# Minibinder variants against a Bifidobacterium DUF3375 family protein

Target sequence: MADVRREMERLRPVYETGVLRLLLRGNSMLYVALLRSTFDPLTGELPREIVEERFSRSLTRLAETGDYMPKEGQTSAEAAHTILQQLTKEGEGDYAWLANSLDVAAHRYLYRLTARAHRAIEALDRLEDTTKALSGAQANSIIMEIEHARMQLT

Starting binder: SSELERILSGLSRERRDSVFDVLRDIDRAVANGESANVVFDLIDRFIEENSDNVELVVALLRFIIDNHPEFRSFLEALIELIIIIHEIEHHN

Predicted structure:
């Protein structure tokens, strides 16, 4: 199980120093972190109970760091249930973050990332990599300017 | 030619002038060898001013890729994300 706090820290530079902060308003960073920590690359489908348990545990951890602010009187389990409905209920198939299907043999709903969710997460991975590279190039540029100034004084 | 030109023809003079200004500033920043962060800050401000027009934003970003292919990897990822999030949020 991936650590949701680590996923938040991976996303933070993209959301706070990049071009996305005005286009992706609301809770999208939180939701992507929850999805990444719950549906890691080896995880295909999960029962609703497992998704809600993982969301609830992750929300509790994020509240400890201030990255999630619980509503007064709302438990993490209640928030997890609401978020799962929001990520699933608003879509029509691939126009949501999550899709579900009925596992007839087990009499339970299974949840998976949609094709669009996979593509969005992959795009975010690329933005994260590029944002790190830009920060490194910026540091190298400053170093080179200092070196050029030193050379000119000699 | 053509997608950005089509969209520009439907904009007010002020919006068209804003588009040309940002493109000129990007061209200047690249020509002067400025950090990629300068270019991305210009794009960020443009998106802030035009967030109500996703079609224009996407068309501008594609135009920048065509003229400054060194930004392709980042801008293609950004375009993909903008389109997907817009589809998720605005499809009923």
């Amino acid at each position: 199980m991936a650590d949701v706090r680590r996923e938040m820290e991976r996303l933070r530079p993209v959301y706070e120093t990049g071009v996305l902060r005005l286009l992706l308003r609301g809770n999208s960073m939180l939701y992507v972190a929850l999805l990444r920590s719950t549906f890691d690359p080896l995880t295909g489908e999960l029962p609703r109970e497992i998704v809600e348990e993982r969301f609830s545990r992750s929300l509790t951890r994020l509240a400890e760091t201030g990255d999630y602010m619980p509503k007064e009187g709302q438990t993490s389990a209640e928030a997890a249930h609401t978020i799962l409905q929001q990520l699933t209920k608003e879509g029509e198939g691939d126009y949501a973050w999550l899709a579900n299907s009925l596992d007839v043999a087990a009499h339970r709903y299974l949840y998976r990332l949609t094709a669009r969710a996979h593509r969005a997460i992959e795009a975010l991975d690329r933005l994260e990599d590029t944002t790190k590279a830009l920060s490194g190039a910026q540091a190298n540029s400053i170093i080179m300017e200092i070196e050029h100034a030193r050379m000119q004084l000699t | 030619s053509s997608e950005l030109e089509r969209i520009l023809s439907g904009l007010s003079r002020e919006r068209r002038d804003s588009v040309f200004d940002v493109l000129r500033d990007i061209d200047r920043a690249v020509a002067n060898g400025e950090s990629a962060n300068v270019v991305f800050d210009l794009i960020d401000r443009f998106i802030e001013e035009n967030s109500d027009n996703v079609e224009l934003v996407v068309a501008l970003l594609r135009f920048i890729i065509d003229n400054h292919p060194e930004f392709r990897s980042f801008l293609e990822a950004l375009i993909e994300l903008i389109i997907i999030i817009h589809e998720i949020e605005h499809h009923n």

Every structure and effect on binding described here came from computation, not experiment.

## Helix 3 and the hydrophobic face of helix 5

The first variant combined p.Asp44Val, p.Leu78Arg and p.Ile85Leu, and predicted affinity fell sharply. No reliable complex emerged, so the starting design remained the incumbent, the best so far. In that design, binder Asp44 (helix 3) formed a salt bridge with target Arg21, while on helix 5 Leu78 met target Val19 and Leu20, and Ile85 met target Leu24 and Trp97. Losing the bridge or forcing arginine among hydrophobic residues could each have been costly.

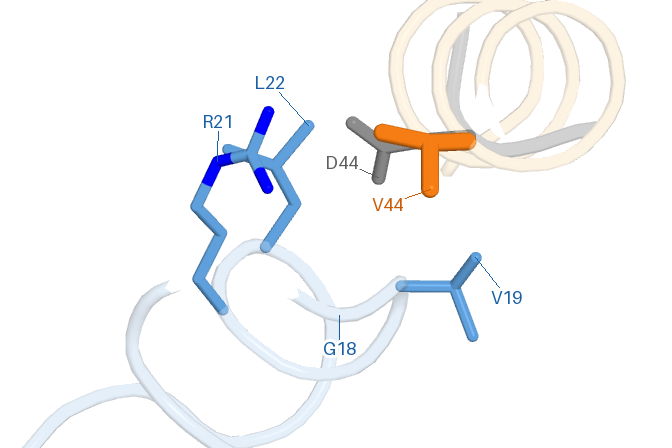
The p.Asp44Val change, laid onto the earlier pose near target Val19 and Arg21, with the old side chain gray, the new one orange and target residues blue. Dashes in these pictures mark polar contacts in a single prediction; a bond that most other predictions lack is treated as absent in the text.

With p.Asn37Glu and p.Glu48Ala, both in helix 3, predicted affinity held about level. Binder residue 37 went from grazing target Leu134 to hydrogen bonding with target Gln138, while residue 48 lost its hold on target Leu22. Either the effects cancelled or neither mattered much, and the incumbent stayed.

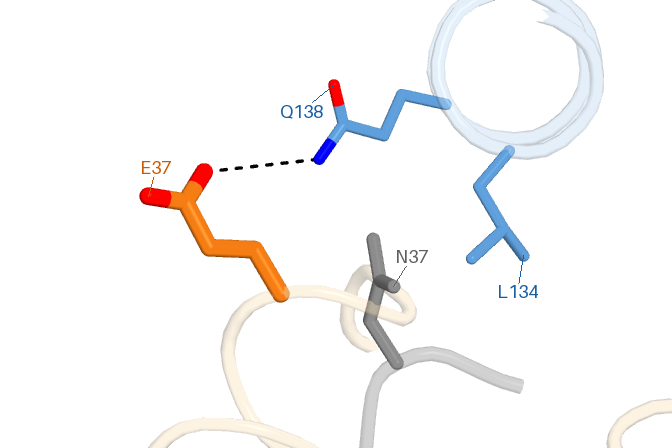
The p.Asn37Glu change beside target Leu134 and Gln138.

The predicted effect of p.Glu48Asp, p.Leu81Ala and p.Ile88Glu was strongly negative. The rejected variant could not be placed with confidence. Binder Leu81 had nestled among target Leu20, Leu24, Ala120 and Leu124, and binder Ile88 against target Tyr95, Ala96, Trp97 and Arg116. Alanine probably left a cavity and glutamate brought charge to an aromatic patch, though their shares could not be separated.

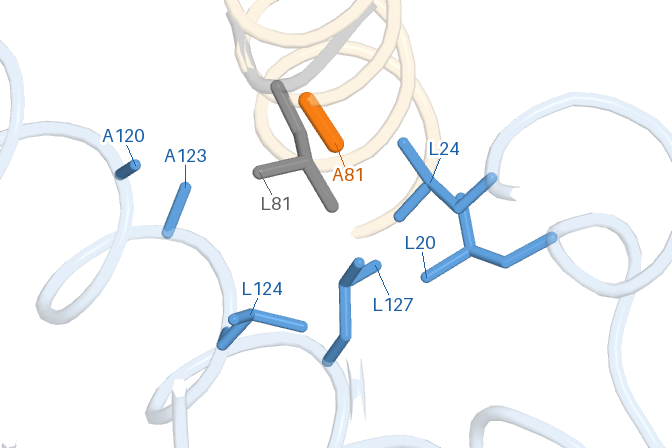
The p.Leu81Ala change, laid onto the earlier pose among target Leu20, Leu24, Ala120 and Leu124.

Pairing p.Asp44His with p.Ile88Leu lowered predicted affinity steeply. Again no dependable pose resulted, and the incumbent stood. Histidine could not reproduce the binder's salt bridge to target Arg21, while leucine preserved hydrophobicity at position 88 but altered its shape. The lost acid was a plausible suspect, without being isolated.

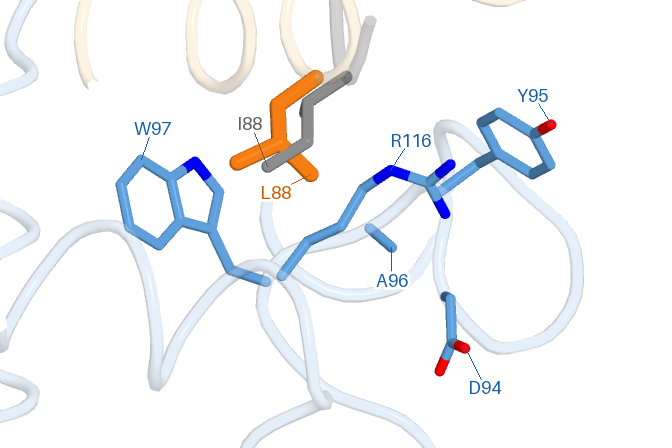
The p.Ile88Leu change near target Tyr95, Trp97 and Arg116.

## Position 84 and the margins of the interface

Predicted affinity rose with p.Ser35Pro and p.Ile84Val, and this variant became the incumbent. Binder loop residue 35 made no lasting contact in either form, and Val84 retained isoleucine's partners, target Arg116, Arg119 and Ala120. The pose shifted: binder Glu87 settled against target Arg116 and added a salt bridge to target Arg119, while binder Ile47 left target Leu23. The smaller valine may have let helix 5 seat better, or proline may have stiffened the loop.

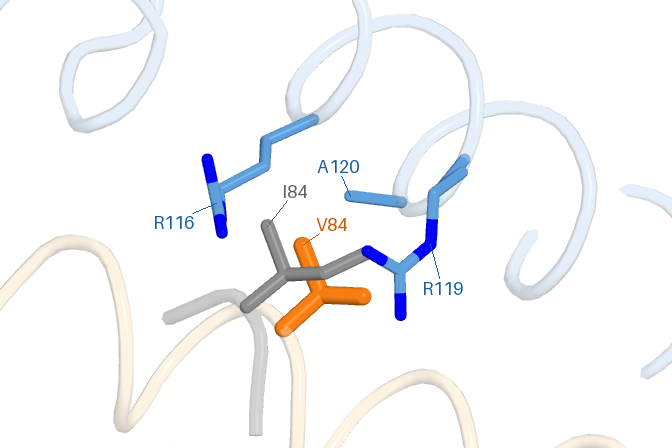
The p.Ile84Val change against target Arg116, Arg119 and Ala120.

Two loop changes, p.Glu34Phe and p.His91Arg, had a negative predicted effect and were dropped. Binder His91 had hydrogen bonded to target Glu92 and rested against target Tyr95. Arginine only skimmed the tyrosine and lost the bond, despite its complementary charge, while binder Phe34 found no partner. In the shifted pose, new contacts from binder Ile47 to target Leu23 and binder Leu81 to target Leu24 apparently did not compensate.

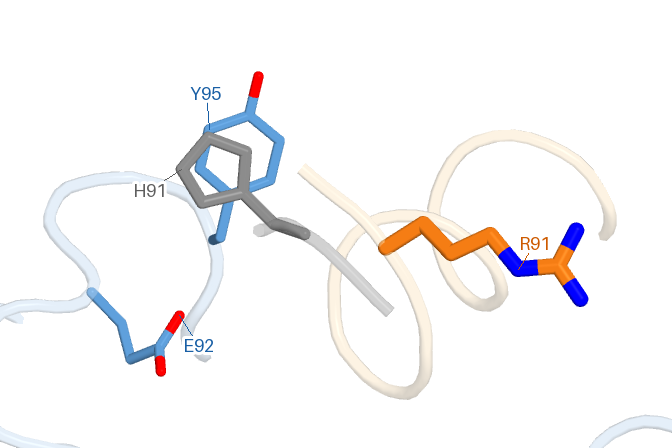
The p.His91Arg change beside target Glu92 and Tyr95.

Next came p.Phe40Met and p.Glu70Pro, for which predicted affinity fell. Binder Phe40, in helix 3, had leaned on target Leu134, whereas methionine merely brushed that residue and target Val19. Binder Pro70, in helix 5, gained only glancing contact with target Ala137 and Gln138. Looser packing or proline's backbone constraint might have been responsible. Neither change was kept.

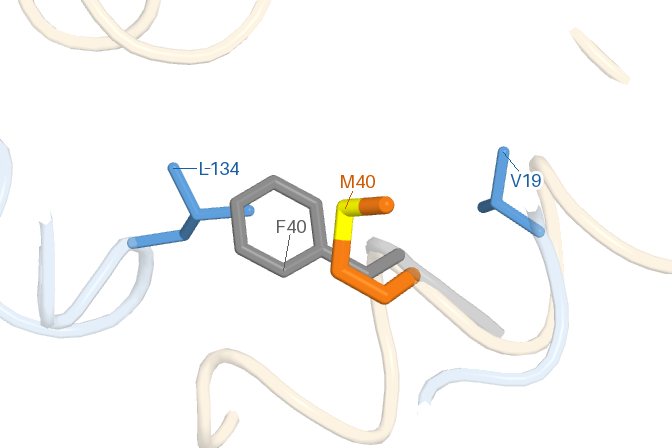
The p.Phe40Met change near target Val19 and Leu134, with the old binder laid onto the new pose.

## The C-terminal half of helix 5

A large fall in predicted affinity followed p.Ser51Thr, p.Leu78Phe and p.Glu87Phe. The variant yielded no trustworthy complex and was discarded. Binder Ser51 had been a loop residue without a stable partner, so the other sites seemed likelier causes. Phenylalanine at binder position 87 could not maintain the salt bridges to target Arg116 and Arg119, and at 78 it may have crowded target Val19.

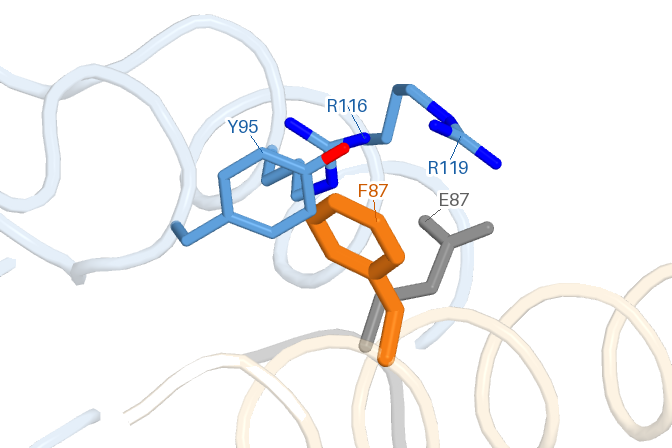
The p.Glu87Phe change, laid onto the earlier pose near target Tyr95, Arg116 and Arg119.

The combination of p.Ile83Thr, p.Ile85Leu and p.Ile88Met raised predicted affinity and became the incumbent. Binder residue 83 still just grazed target Arg119, and residue 85 still met target Trp97. Binder Met88 kept target Tyr95, Ala96, Trp97 and Arg116 as partners, though a backbone hydrogen bond to target Lys89 disappeared. As the pose moved, binder Leu81 reached target Leu127 and binder Glu87 eased away from target Arg116 while keeping its salt bridge. Side chains without isoleucine's branch near the backbone perhaps fitted the aromatic patch better.

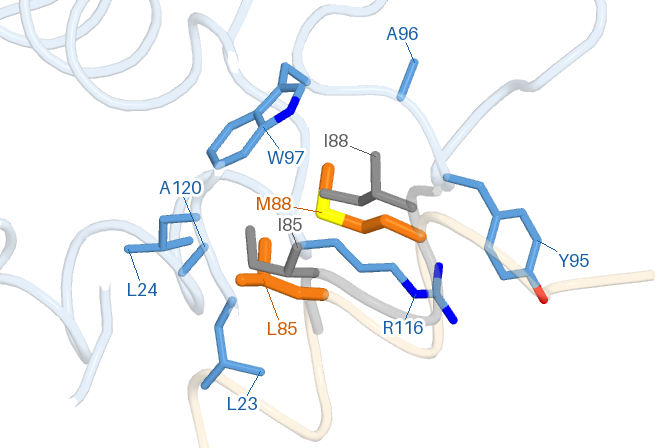
The p.Ile88Met and p.Ile85Leu changes around target Tyr95, Ala96, Trp97 and Arg116.

For p.Glu48Arg with p.Glu80Tyr, the predicted effect was heavily negative. No convincing pose was found, and the incumbent remained. Binder Glu80 had formed a salt bridge with target Arg119 and lain against target Ala123; tyrosine removed that charge and added bulk. Arginine at binder position 48, formerly beside target Leu22, may also have been repelled by nearby target arginines.

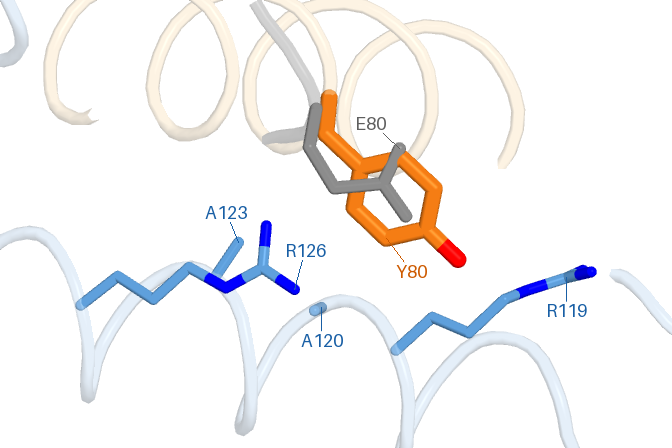
The p.Glu80Tyr change near target Arg119, Ala123 and Arg126.

Predicted affinity declined with p.Asp41Pro and p.Glu87Gln, and both were set aside. In a shifted pose, binder Gln87 contacted target Tyr95 and hydrogen bonded to target Arg116, probably a poor exchange for salt bridges to both Arg116 and Arg119. Binder Pro41 lost a faint contact with target Thr17 and could also have distorted helix 3.

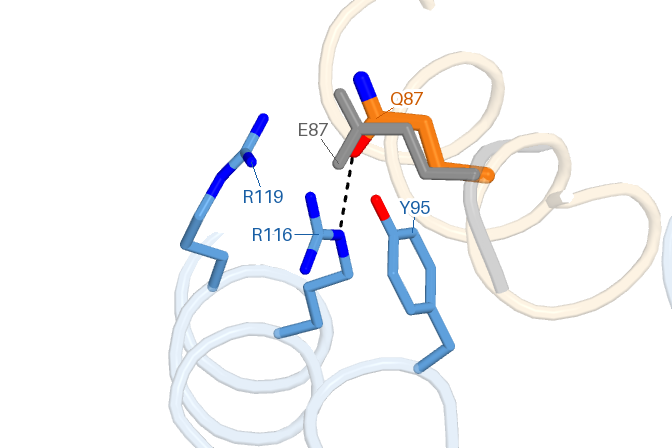
The p.Glu87Gln change among target Tyr95, Arg116 and Arg119.

The reversions p.Leu85Ile and p.Met88Ile were negative in their predicted effect, leaving the incumbent in place. Binder Ile85 added target Leu24, Ile88 kept methionine's partners and Glu87 gained target Tyr95, while binder Phe74 lost target Leu134. These contacts did not clearly explain the fall. Because binder Thr83 was retained, the result suggested that the earlier gain depended on position 85, position 88 or both.

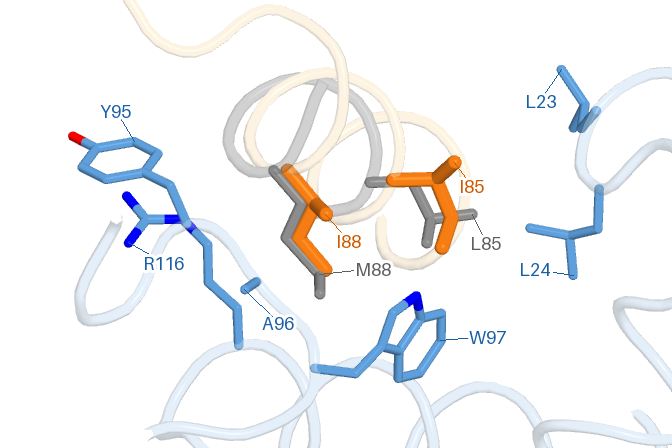
The p.Met88Ile and p.Leu85Ile changes near target Leu24, Tyr95, Trp97 and Arg116.

## Helix 3 and the length of helix 5

Together, p.Phe40Leu and p.Asp41Phe left predicted affinity essentially unchanged and were not adopted. Binder Leu40 held target Val19 but gave up target Leu134, and binder Phe41 lost aspartate's light touch on target Thr17. Position 40 therefore did not seem to require an aromatic ring.

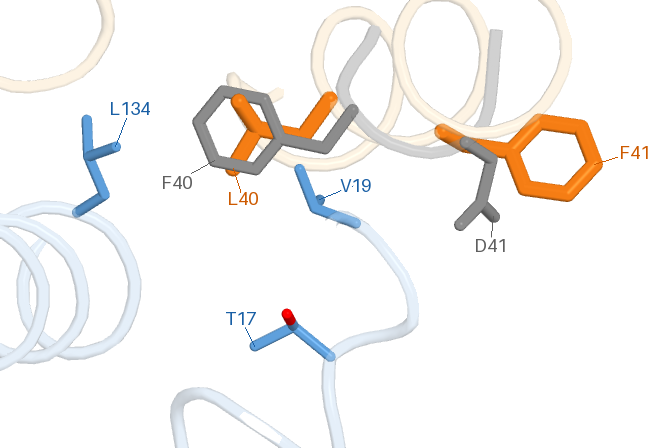
The p.Phe40Leu and p.Asp41Phe changes near target Thr17, Val19 and Leu134.

The variant carrying p.Pro35Ala, p.Glu48Arg and p.Val84Met suffered a steep fall in predicted affinity. It had no reliable pose and was rejected. Binder Pro35 had only skimmed target Gln138, but Val84 had sat against target Arg116, Arg119 and Ala120, where methionine may have been too long. Arginine at binder position 48 had now accompanied a large loss twice, making it another suspect.

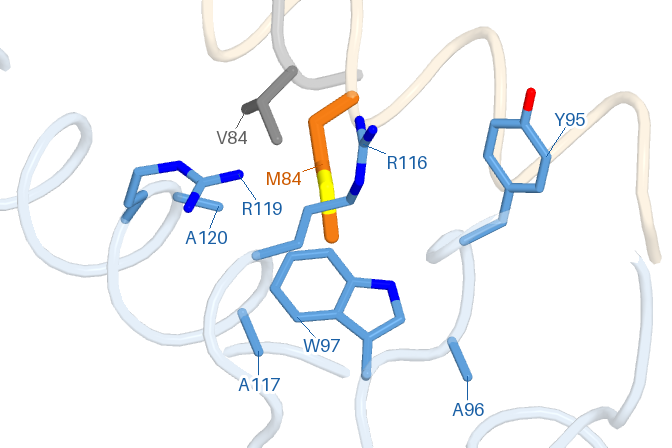
The p.Val84Met change near target Arg116, Arg119 and Ala120.

With p.Leu11Val, p.Glu48Asp and p.Met88Ile, predicted affinity fell, so the incumbent was retained. Binder loop residue 11 stayed clear of the target, and binder Asp48 kept target Leu22 while adding a salt bridge to target Arg25. Binder Ile88 regained the backbone hydrogen bond to target Lys89 but lost target Ala96. Alongside the earlier reversion, this pointed to a preference for methionine over isoleucine at 88.

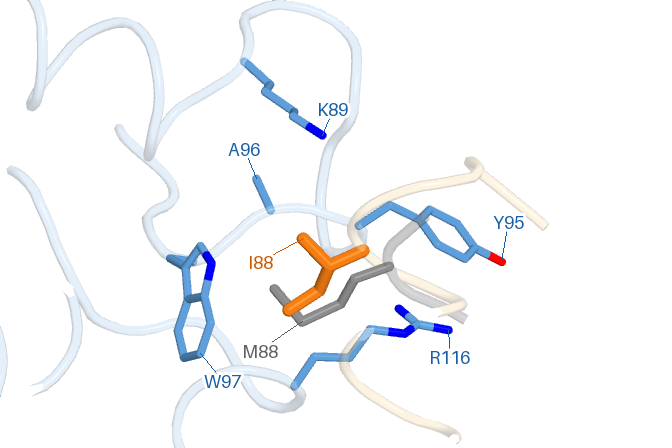
The p.Met88Ile change among target Lys89, Tyr95, Ala96, Trp97 and Arg116.

The predicted effect of p.Leu60Val and p.Ser73Ala was positive, making this variant the incumbent. Neither site changed its own contacts: binder residue 60, in helix 4, had no stable partner, and residue 73 only brushed target Thr130. Elsewhere, binder Ala36 and Phe71 gained target Leu134 and binder Phe40 gained target Thr131, while binder Phe74 lost target Thr130 and binder Leu81 lost target Leu127. The benefit was probably indirect, perhaps through altered core packing or alanine's preference for helices.

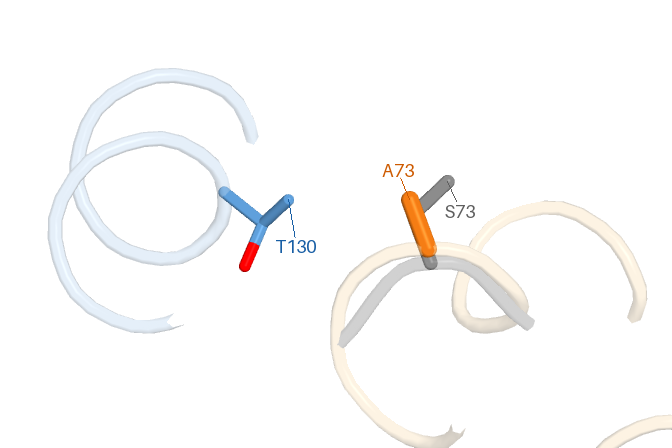
The p.Ser73Ala change beside target Thr130.

Predicted affinity hardly moved with p.Asn37Glu, p.Arg45Asn and p.Asn92Ser, none of which was carried forward. Binder Glu37 gained a hydrogen bond, this time to target Ser135, while binder positions 45 and 92 remained unengaged. Such a peripheral bond may have offered little over bonding to water.

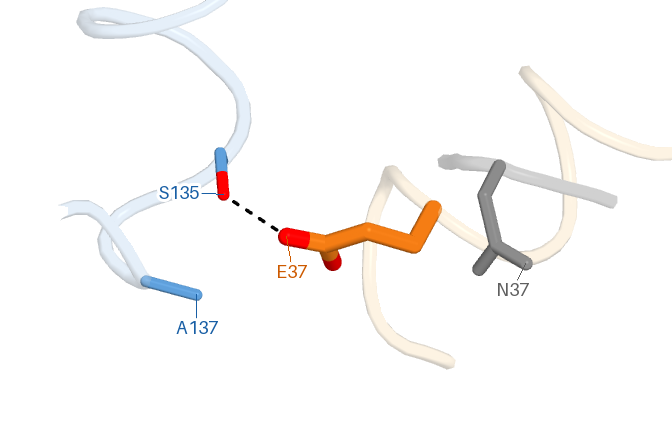
The p.Asn37Glu change near target Ser135 and Ala137.

Combining p.Leu81Tyr, p.Thr83Ile and p.Glu87Gln drove predicted affinity far down, and the incumbent stood. Binder Tyr81 extended beyond target Ala120 to Leu20, Leu24 and Leu124, and hydrogen bonded to target Tyr15. Binder Ile83 still grazed target Arg119, while Gln87 traded its salt bridges for a hydrogen bond to target Arg116. Binder Ile43 and Ile47 gained target Val19 and Leu23, but binder Phe40, Asp44 and Leu85 lost target Thr131, Gly18 and Trp97, respectively. Tyrosine's bulk may have unsettled the interface, compounding the loss of charge.

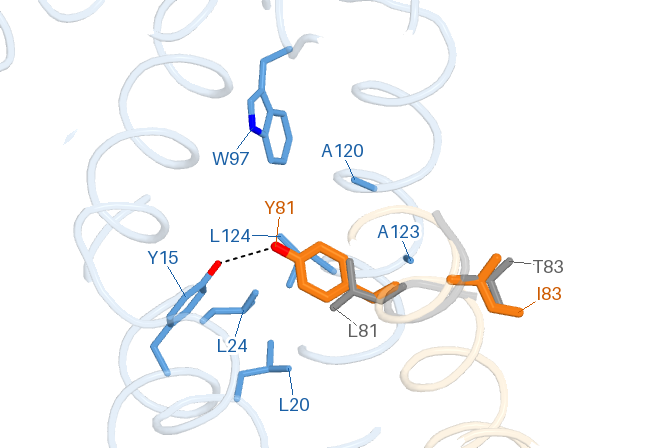
The p.Leu81Tyr and p.Thr83Ile changes near target Tyr15, Leu20, Leu24, Ala120 and Leu124.

## The resulting design and the target's preferences

The best design overall carried p.Ser35Pro, p.Leu60Val, p.Ser73Ala, p.Ile83Thr, p.Ile84Val, p.Ile85Leu and p.Ile88Met. Its predicted affinity was far above that of the start, and its interface was modelled with confidence.

Final sequence: SSELERILSGLSRERRDSVFDVLRDIDRAVANGEPANVVFDLIDRFIEENSDNVELVVAVLRFIIDNHPEFRAFLEALIELITVLHEMEHHN

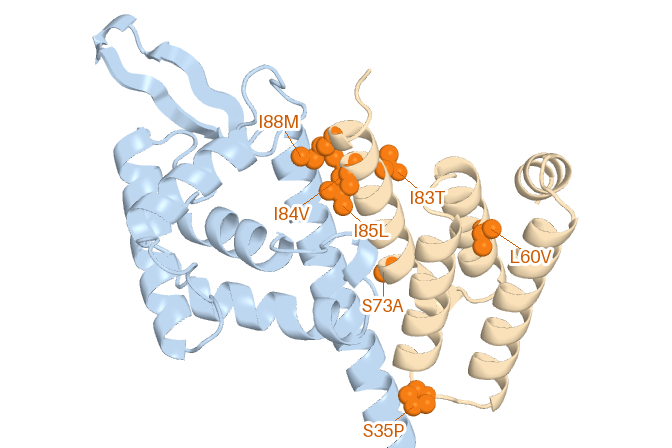
The final complex, with the target pale blue, the binder pale orange and side chains that differ from the start shown as orange spheres.

The predictions favored a hydrophobic face on binder helix 5. Phe71, Phe74, Ala77 and Leu78 together covered target Val19, Leu127 and Leu134, while Leu81 and the compact Val84 sat against target Ala120. Binder Leu85 and Met88 suited the patch around target Trp97, with binder His91 engaging target Glu92 and Tyr95. Along the edge, acidic binder residues Glu80 and Glu87 paired with target Arg119, and Glu87 also with target Arg116.

On helix 3, the predictions favored phenylalanine or leucine at binder position 40, facing target Val19, and retaining Asp44, although its salt bridge was absent from the final model. Extra hydrogen bonds from binder position 37 brought no evident gain.

Since changes always came in groups, the cautions remained inferences. The predictions argued against removing the binder's acids at 44, 80 or 87, placing arginine at 48, introducing charge at 78 or 88, returning to isoleucine at 88, enlarging 78 or 84, and making 81 much smaller or larger than leucine.